# Editing a minibinder for chorismate lyase

The target is chorismate lyase from Nitrospirota.

Target sequence: MENEWLTKEAFWEDCRRNPIDPLLRLLLTSDGTLIRHLESLFLASVKVTIQDQREILIDEEHASRIGIPAGEKGIQRKVWLSAGGGRKVFAVSIFPLSGLKPDFHQEVLLGQKPIGRIIEAQQLPTRRDRLEITRLALPQVAEALGLQPRELFWARRYRLNISDQVSGVIFEAFSPSLFSSSSFSP

Starting binder: MTEEEKLKEVLKKVFENAKEQAKTPEDREILVDALRYLQKEGFISKEFGDLLIALIESDKPVTDEDVDAIVEQAKKNPNDMTILKGAAKLKLRQ

The predicted pose of the binder on its target:
């Protein structure tokens, strides 16, 4: 089954035909900072674990989404957001190295803080757009969560514009544990 | 027991745990900042966020009256109720 990314509008229309858990719809379609949503849901701080950070050459798909030439150098960062004693979100960010403000660049290279917290600490204005939503198999993520390799994850991606000077791609995949059925449904 | 009574029982435990997790000033600030962010951006009502923040910042134990007030406020705003039920669902999975 090929990944088909739905725009926010197409996803909303699909939800009218096939209703989903309201919490899932909120998290998938929010313009807001995901960490803050998770902290409010668990009423506890979210732990961020950096799985990997490395310099990459940005491929054509990601370059197209942020409006730069393919093959430019960038930073890819993979993190887990954990709450309630477990991993809840797997996130990948990709930013070009060119155009990063010096203070932001230094914090990213230090690799000690999630990008969203660097943005908040430096009070950098941001704008999120090109939100798309899908379900896809992520075998390595499934393995990390103790799930079958063919487990389908709800995921979203969007462009994060920082200070109108640089844009990155953000990808977020949500653990199924956030959305299982409960006695409190509608 | 009614659905609402079940929800309130779980929520009391959610709020008690939240206060235990927010004992240090640093942890409390993180949680309050998250709630203030959601209020400012319109993801929850101002009234709902204020009730939760007051509960977290208080040194008093969680009371049934606290839970009742929060649930009654959530009935007025679908987004507040979504967050509240979400928190309860996640607690039950622990």
């Amino acid at each position: 089954m090929e990944n088909e990314w739905l725009t926010k509008e197409a996803f909303w229309e699909d939800c009218r035909r096939n209703p989903i858990d309201p919490l899932l719809r909120l998290l998938l379609t929010s313009d807001g900072t995901l960490i803050r949503h998770l902290e409010s849901l668990f009423l506890a701080s979210v732990k961020v674990t950096i799985q990997d950070q490395r310099e990459i050459l940005i491929d054509e798909e990601h370059a197209s989404r942020i409006g730069i030439p393919a093959g430019e150098k960038g930073i890819q960062r993979k993190v887990w957001l954990s709450a309630g004693g477990g991993r809840k979100v797997f996130a990948v960010s990709i930013f070009p190295l060119s155009g990063l403000k010096p203070d932001f660049h230094q914090e990213v290279l230090l690799g000690q803080k999630p990008i969203g917290r660097i943005i908040e600490a430096q009070q950098l204005p941001t704008r999120r757009d090109r939100l798309e939503i899908t379900r896809l198999a992520l075998p390595q993520v499934a393995e990390a969560l103790g799930l079958q390799p063919r487990e389908l994850f709800w995921a979203r991606r969007y462009r994060l514009n920082i200070s109108d000077q640089v844009s990155g791609v953000i990808f977020e995949a949500f653990s199924p544990s956030l959305f299982s059925s409960s006695s409190f449904s509608p | 027991m009614t659905e609402e009574e079940k929800l309130k029982e779980v929520l009391k435990k959610v709020f008690e745990n939240a206060k235990e997790q927010a004992k240090t000033p640093e942890d409390r600030e993180i949680l309050v900042d998250a709630l203030r962010y959601l209020q400012k951006e319109g993801f929850i009502s101002k009234e709902f966020g204020d009730l939760l923040i007051a509960l977290i910042e208080s040194d008093k134990p969680v009371t049934d009256e606290d839970v009742d007030a929060i649930v009654e406020q959530a009935k007025k705003n679908p987004n507040d109720m979504t967050i509240l039920k979400g928190a309860a669902k996640l607690k039950l999975r622990q």

All structures and binding effects here are computed rather than measured, and could be mistaken.

## Round 1

Problem: What is your best estimate: does the binder edit K85Y strengthen, weaken or preserve binding?

Solution: It preserves binding, by this estimate. In helix 5, lysine only grazes target F184 and P186, while tyrosine rests against both. Elsewhere, binder F43 loses contact with target S30. With no net benefit, the starting binder remains the reference, the best design so far.

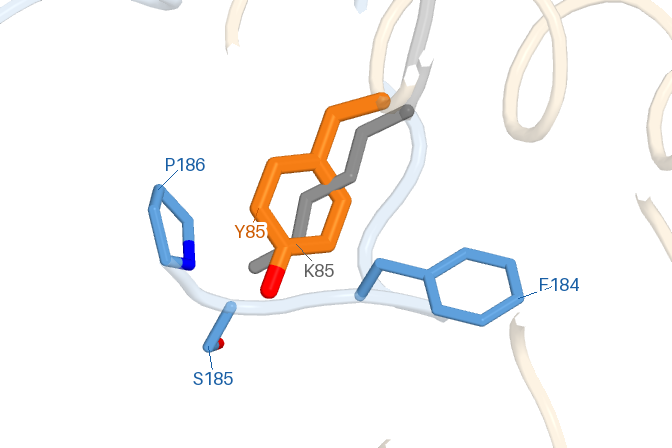
K85Y beside target F184, S185 and P186, with the old side chain gray, the new one orange and target residues blue. These views use one predicted model apiece and draw its polar contacts as dashes; a bond that most other predictions lack is treated as absent in the text.

## Round 2

Problem: Does A34Y/I83F gain or lose predicted affinity compared with the reference?

Solution: It loses much of its predicted affinity. Binder A34, in helix 2, sits against target R36, and binder I83, in helix 5, against target L26 and L41. The variant cannot be placed reliably on the target. Aromatic rings may crowd these sites, but neither edit can be blamed alone. Both are dropped.

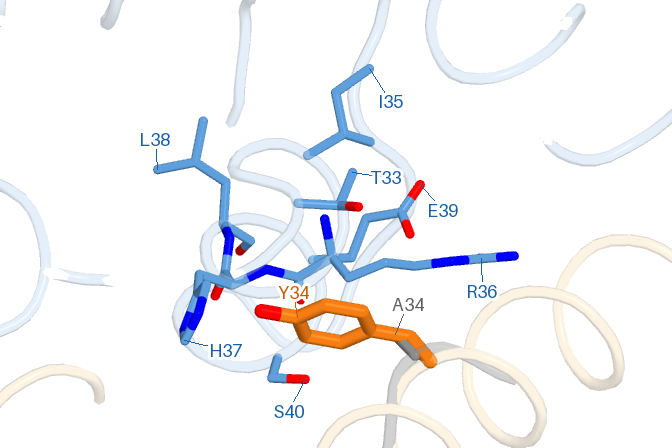
A34Y laid onto the reference's pose, near target R36, H37, E39 and S40.

## Round 3

Problem: What consequence is Y37L expected to have for binding?

Solution: Predicted binding becomes far weaker. In helix 2, binder Y37 lies against target G32, T33 and R36 and hydrogen-bonds to the T33 backbone. The leucine variant has no convincing bound arrangement. Leucine lacks both the flat ring and the hydroxyl, and either loss could matter. Tyrosine stays.

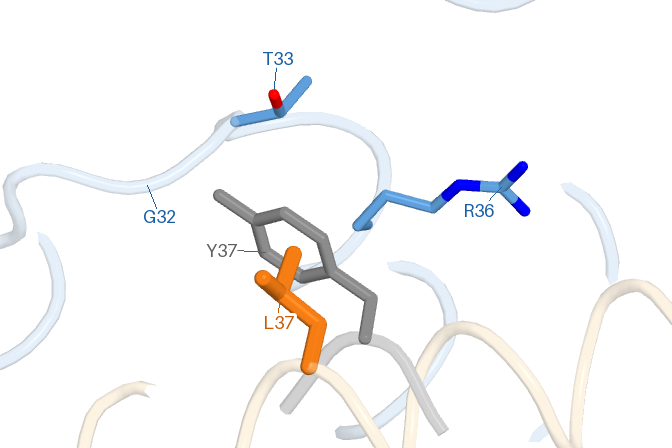
Y37L with target G32, T33 and R36.

## Round 4

Problem: Does L90I reduce the binder's predicted affinity?

Solution: Yes, predicted affinity falls. Binder L90, in helix 5, nestles against target F42 and L178, whereas the variant's placement is uncertain. Isoleucine is similarly hydrophobic but branches closer to the backbone, which may suit this patch or the helix less well. The edit is discarded.

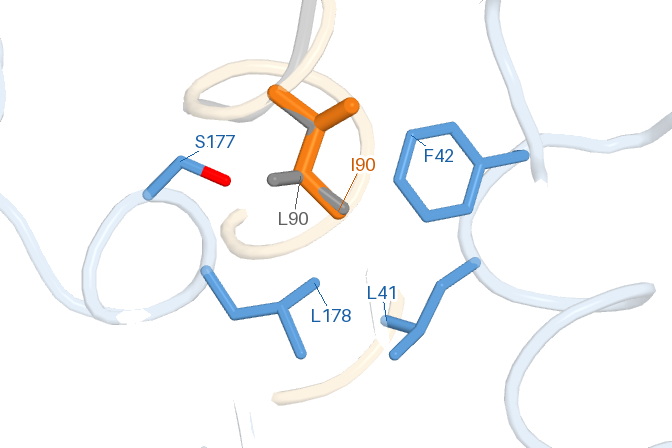
L90I with target L41, F42, S177 and L178.

## Round 5

Problem: Would you estimate that A18V/F43L strengthens, weakens or preserves binding?

Solution: It weakens binding, by this estimate. Binder A18, in helix 1, meets target L43, and the binder's loop residue F43 meets target S30, G32 and H37. No dependable complex emerges for the variant. Added bulk at 18 or the missing ring at 43 could be responsible. Neither edit is kept.

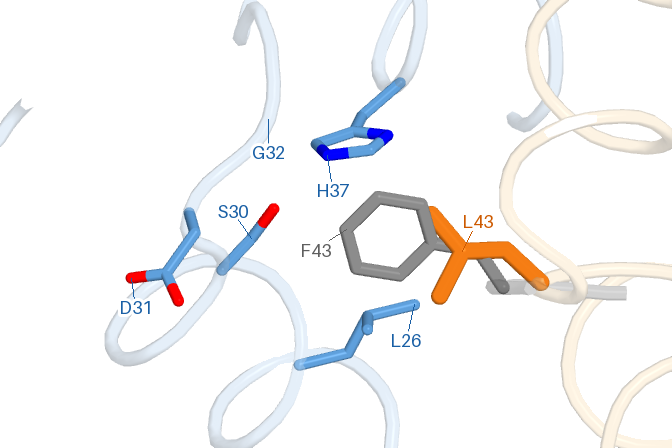
F43L near target S30, D31, G32 and H37.

## Round 6

Problem: Explain whether A34G gains or loses modelled affinity relative to the reference.

Solution: It loses modelled affinity heavily. Glycine removes the methyl group at the position touching target R36, and the binding geometry becomes uncertain. It also favors a flexible backbone, so helix 2 may be less stable. Alanine is retained.

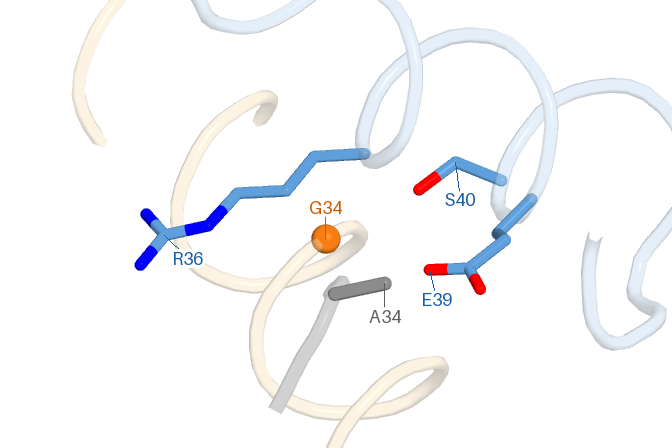
A34G with target R36, E39 and S40.

## Round 7

Problem: What does L90V do to computed binding?

Solution: Computed binding becomes weaker. The variant's contacts cannot be assigned with confidence, but valine may reach target F42 and L178 less easily than leucine. It also shares isoleucine's early branching, so both edits at this position suggest that shape matters beyond hydrophobicity. Leucine stays.

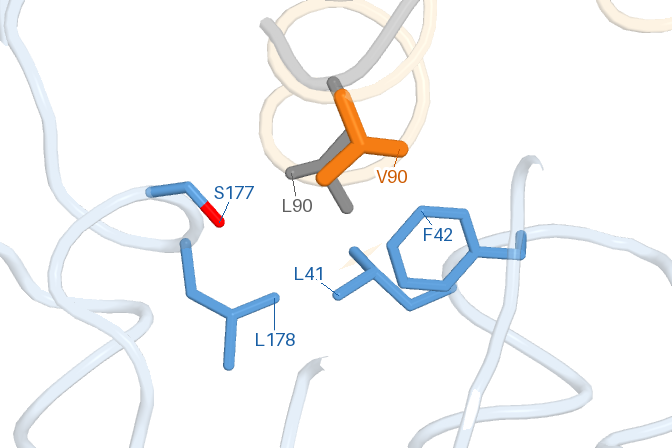
L90V with target L41, F42, S177 and L178.

## Round 8

Problem: Is V10E expected to reduce affinity?

Solution: Yes, a reduction is expected. Binder V10, in helix 1, leans on target F184, while the variant finds no clear docking position. A charged carboxylate is probably a poorer neighbor for that nonpolar ring than valine. The reference stands.

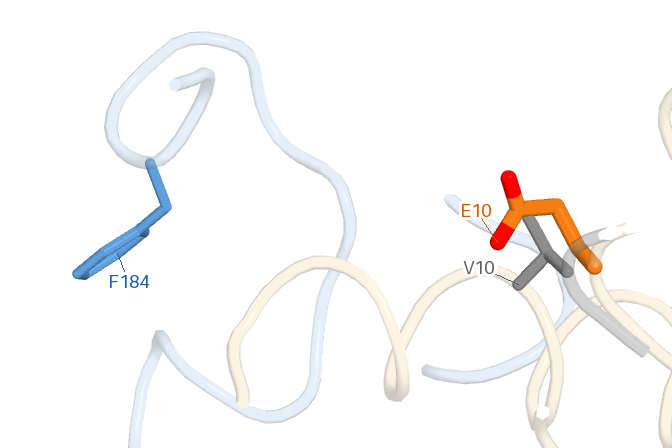
V10E beside target F184.

## Round 9

Problem: By your best estimate, does L92M/R93S strengthen, weaken or preserve binding?

Solution: It preserves binding, by this estimate. In helix 5, methionine keeps leucine's contact with target F184. Serine gives up arginine's hydrogen bonds to target S180 and the S177 backbone, and only brushes those residues. The bonds appear dispensable, unless methionine compensates for them. Neither edit is carried forward.

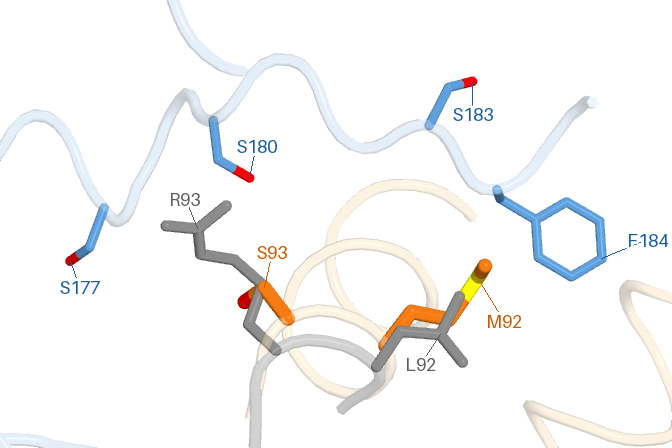
L92M/R93S with target S177, S180, S183 and F184.

## Round 10

Problem: Does L35D gain or lose predicted affinity against the reference?

Solution: It loses predicted affinity. Binder L35, in helix 2, makes only glancing contact with target S40, and the aspartate variant yields no trustworthy complex. So faint a contact hardly explains the loss. A partly buried charge, or aspartate's poor fit in helices, might. The edit is dropped.

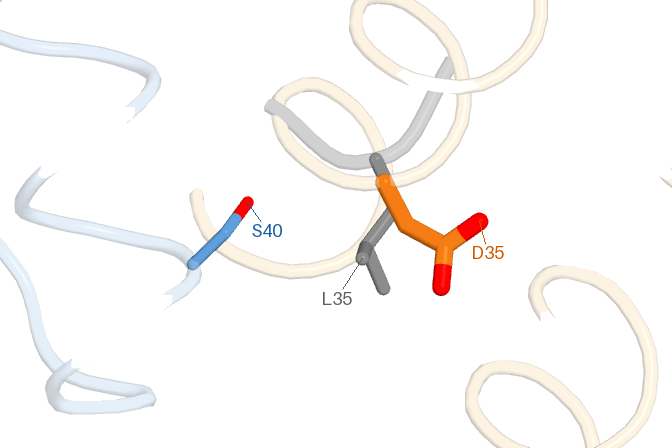
L35D beside target S40.

## Round 11

Problem: What consequence does A34K/L92S have for modelled binding?

Solution: Modelled binding becomes much weaker. Binder A34 and L92 touch target R36 and F184, respectively, but the variant's position is unresolved. Lysine brings bulk and positive charge near an arginine, while serine removes hydrophobic surface. Either could hurt, though every variant replacing A34 has fared badly. Both edits are set aside.

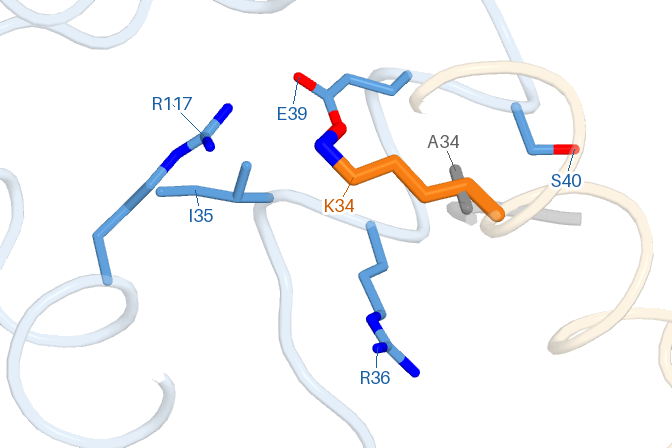
A34K near target R36, E39, S40 and R117.

## Round 12

Problem: Does Q21H reduce computed affinity?

Solution: No, it raises computed affinity. In helix 1, glutamine and histidine both rest on target A44, so the contacts do not explain the gain. The more rigid ring may simply sit better against that small side chain. Q21H joins the reference.

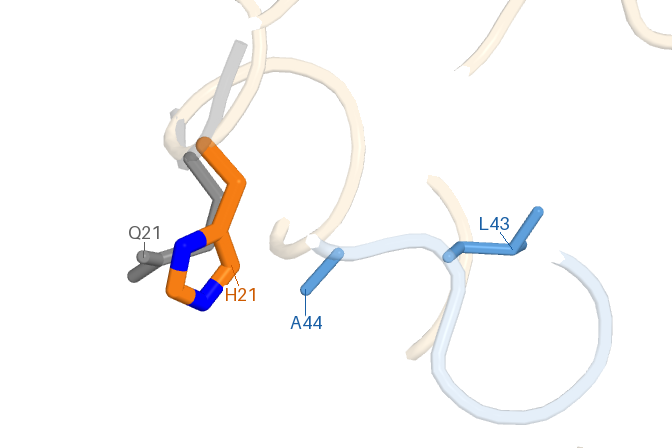
Q21H with target L43 and A44.

## Round 13

Problem: Would you expect L35H to strengthen, weaken or preserve binding?

Solution: It strengthens binding greatly, by this estimate. Where leucine scarcely reaches target S40, histidine presses against it and forms a hydrogen bond. Binder L38 trades target S40 for R36, while binder A34 and T82 gain contacts with target E39 and L23, respectively.

Aspartate fares worse at this same position, so polarity alone is not enough. Histidine probably succeeds by offering a hydrogen-bonding group on a larger, mostly uncharged side chain. L35H is carried forward with Q21H.

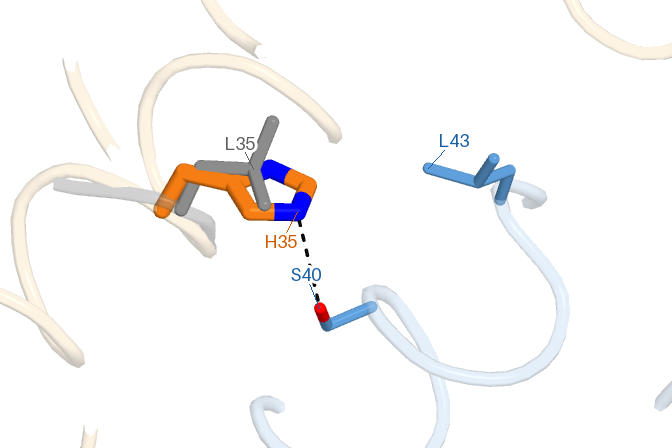
L35H with target S40 and L43.

## Round 14

Problem: Explain whether T82W/A87Y gains or loses predicted affinity compared with the reference.

Solution: It loses predicted affinity by a wide margin. In helix 5, binder T82 touches target P22, L23 and L26, but tryptophan keeps only P22. At 87, alanine skims target L41, whereas tyrosine engages both L41 and L43.

Helix 2 is affected too. Binder Y37 gains contact with target G32 but loses a hydrogen bond to T33, and binder A34 and L38 part from target E39 and R36. The large rings may shift the binder's seating, though their effects cannot be separated. Neither is kept.

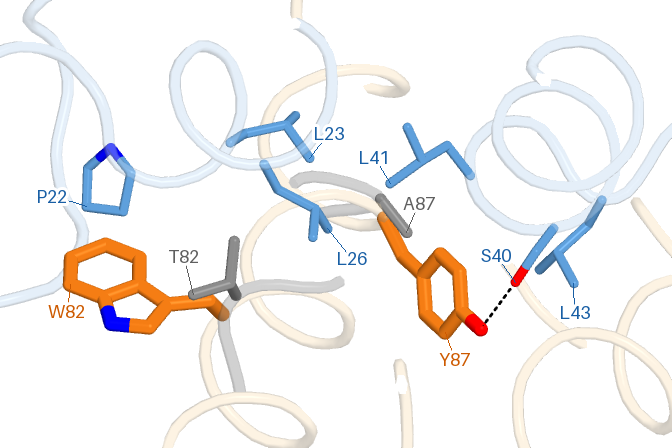
T82W/A87Y near target P22, L23, L26, L41 and L43.

## Round 15

Problem: How does T82I/K85Y affect predicted binding?

Solution: Predicted binding becomes stronger. Isoleucine keeps threonine's contacts with target P22, L23 and L26, and is plausibly a better match for that nonpolar patch. At 85, lysine's faint touch on target S185 gives way to tyrosine lying against F184. Binder D27 also gains a hydrogen bond to target S45, and binder R93 gains one to the backbone of target S180.

K85Y alone is neutral in round 1, which hints at a role for T82I, but that comparison uses an earlier reference and the credit stays with the pair. Both edits enter the reference.

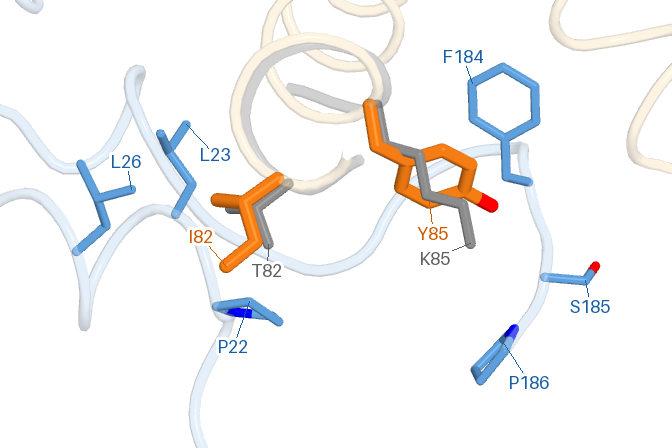
T82I/K85Y near target P22, L23, L26, F184 and S185.

## Round 16

Problem: Does F15H reduce modelled affinity?

Solution: No, modelled affinity stays about level. In helix 1, histidine covers target L43 as phenylalanine does, suggesting that either ring serves. Binder D27 loses its hydrogen bond to target S45, while binder R93 gains one to target S180. The reference keeps F15.

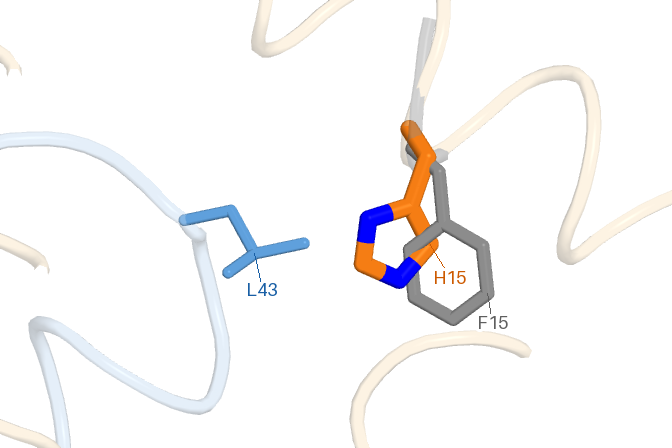
F15H beside target L43.

## Round 17

Problem: What is your estimate for I82L: stronger, weaker or preserved binding?

Solution: Binding is preserved, by this estimate. Leucine meets target P22, L23 and L26 just as isoleucine does. Unlike binder position 90, this site seems to accept either branching pattern. The reference keeps I82.

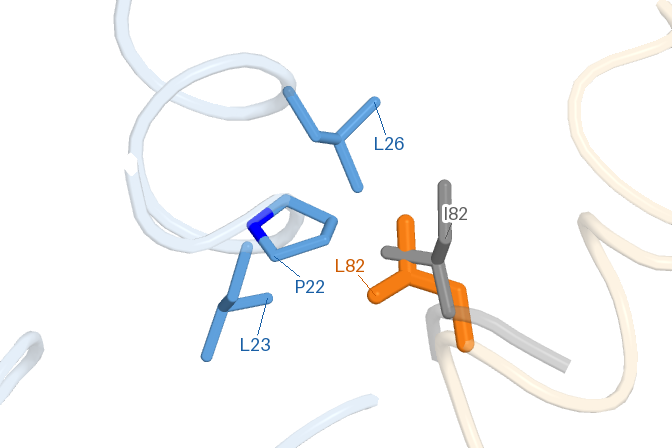
I82L with target P22, L23 and L26.

## What this target wants from a binder

The best design carries Q21H/L35H/T82I/K85Y and is predicted to bind far better than the starting binder.

Final sequence: MTEEEKLKEVLKKVFENAKEHAKTPEDREILVDAHRYLQKEGFISKEFGDLLIALIESDKPVTDEDVDAIVEQAKKNPNDMIILYGAAKLKLRQ

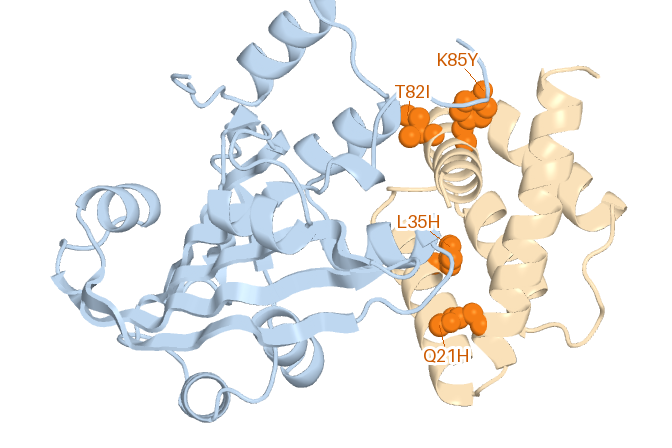
The final complex, with the target pale blue, the binder pale orange and the side chains changed by Q21H/L35H/T82I/K85Y as orange spheres.

In binder helix 2, the predictions favor a small alanine at 34, histidine at 35 to hydrogen-bond with target S40, and tyrosine at 37 to bond with target T33 and lie against R36. Single edits at these positions have the largest effects.

In helix 5, they favor hydrophobic side chains: leucine at 90 against target F42 and L178, and isoleucine or leucine at 82 against target P22, L23 and L26, accompanied by tyrosine at 85 on target F184. In helix 1, they favor valine at 10, also on target F184, and histidine at 21 on target A44. Binder position 15 accepts either ring tried, and L92M/R93S is tolerated as a pair.

The predictions argue against glycine at binder position 34, leucine at 37, acidic residues at 10 or 35, and early branching at 90. Bulky replacements at 34, 83 or 87, tryptophan at 82, and the edits A18V, F43L and L92S also merit caution, though that evidence comes only from paired edits.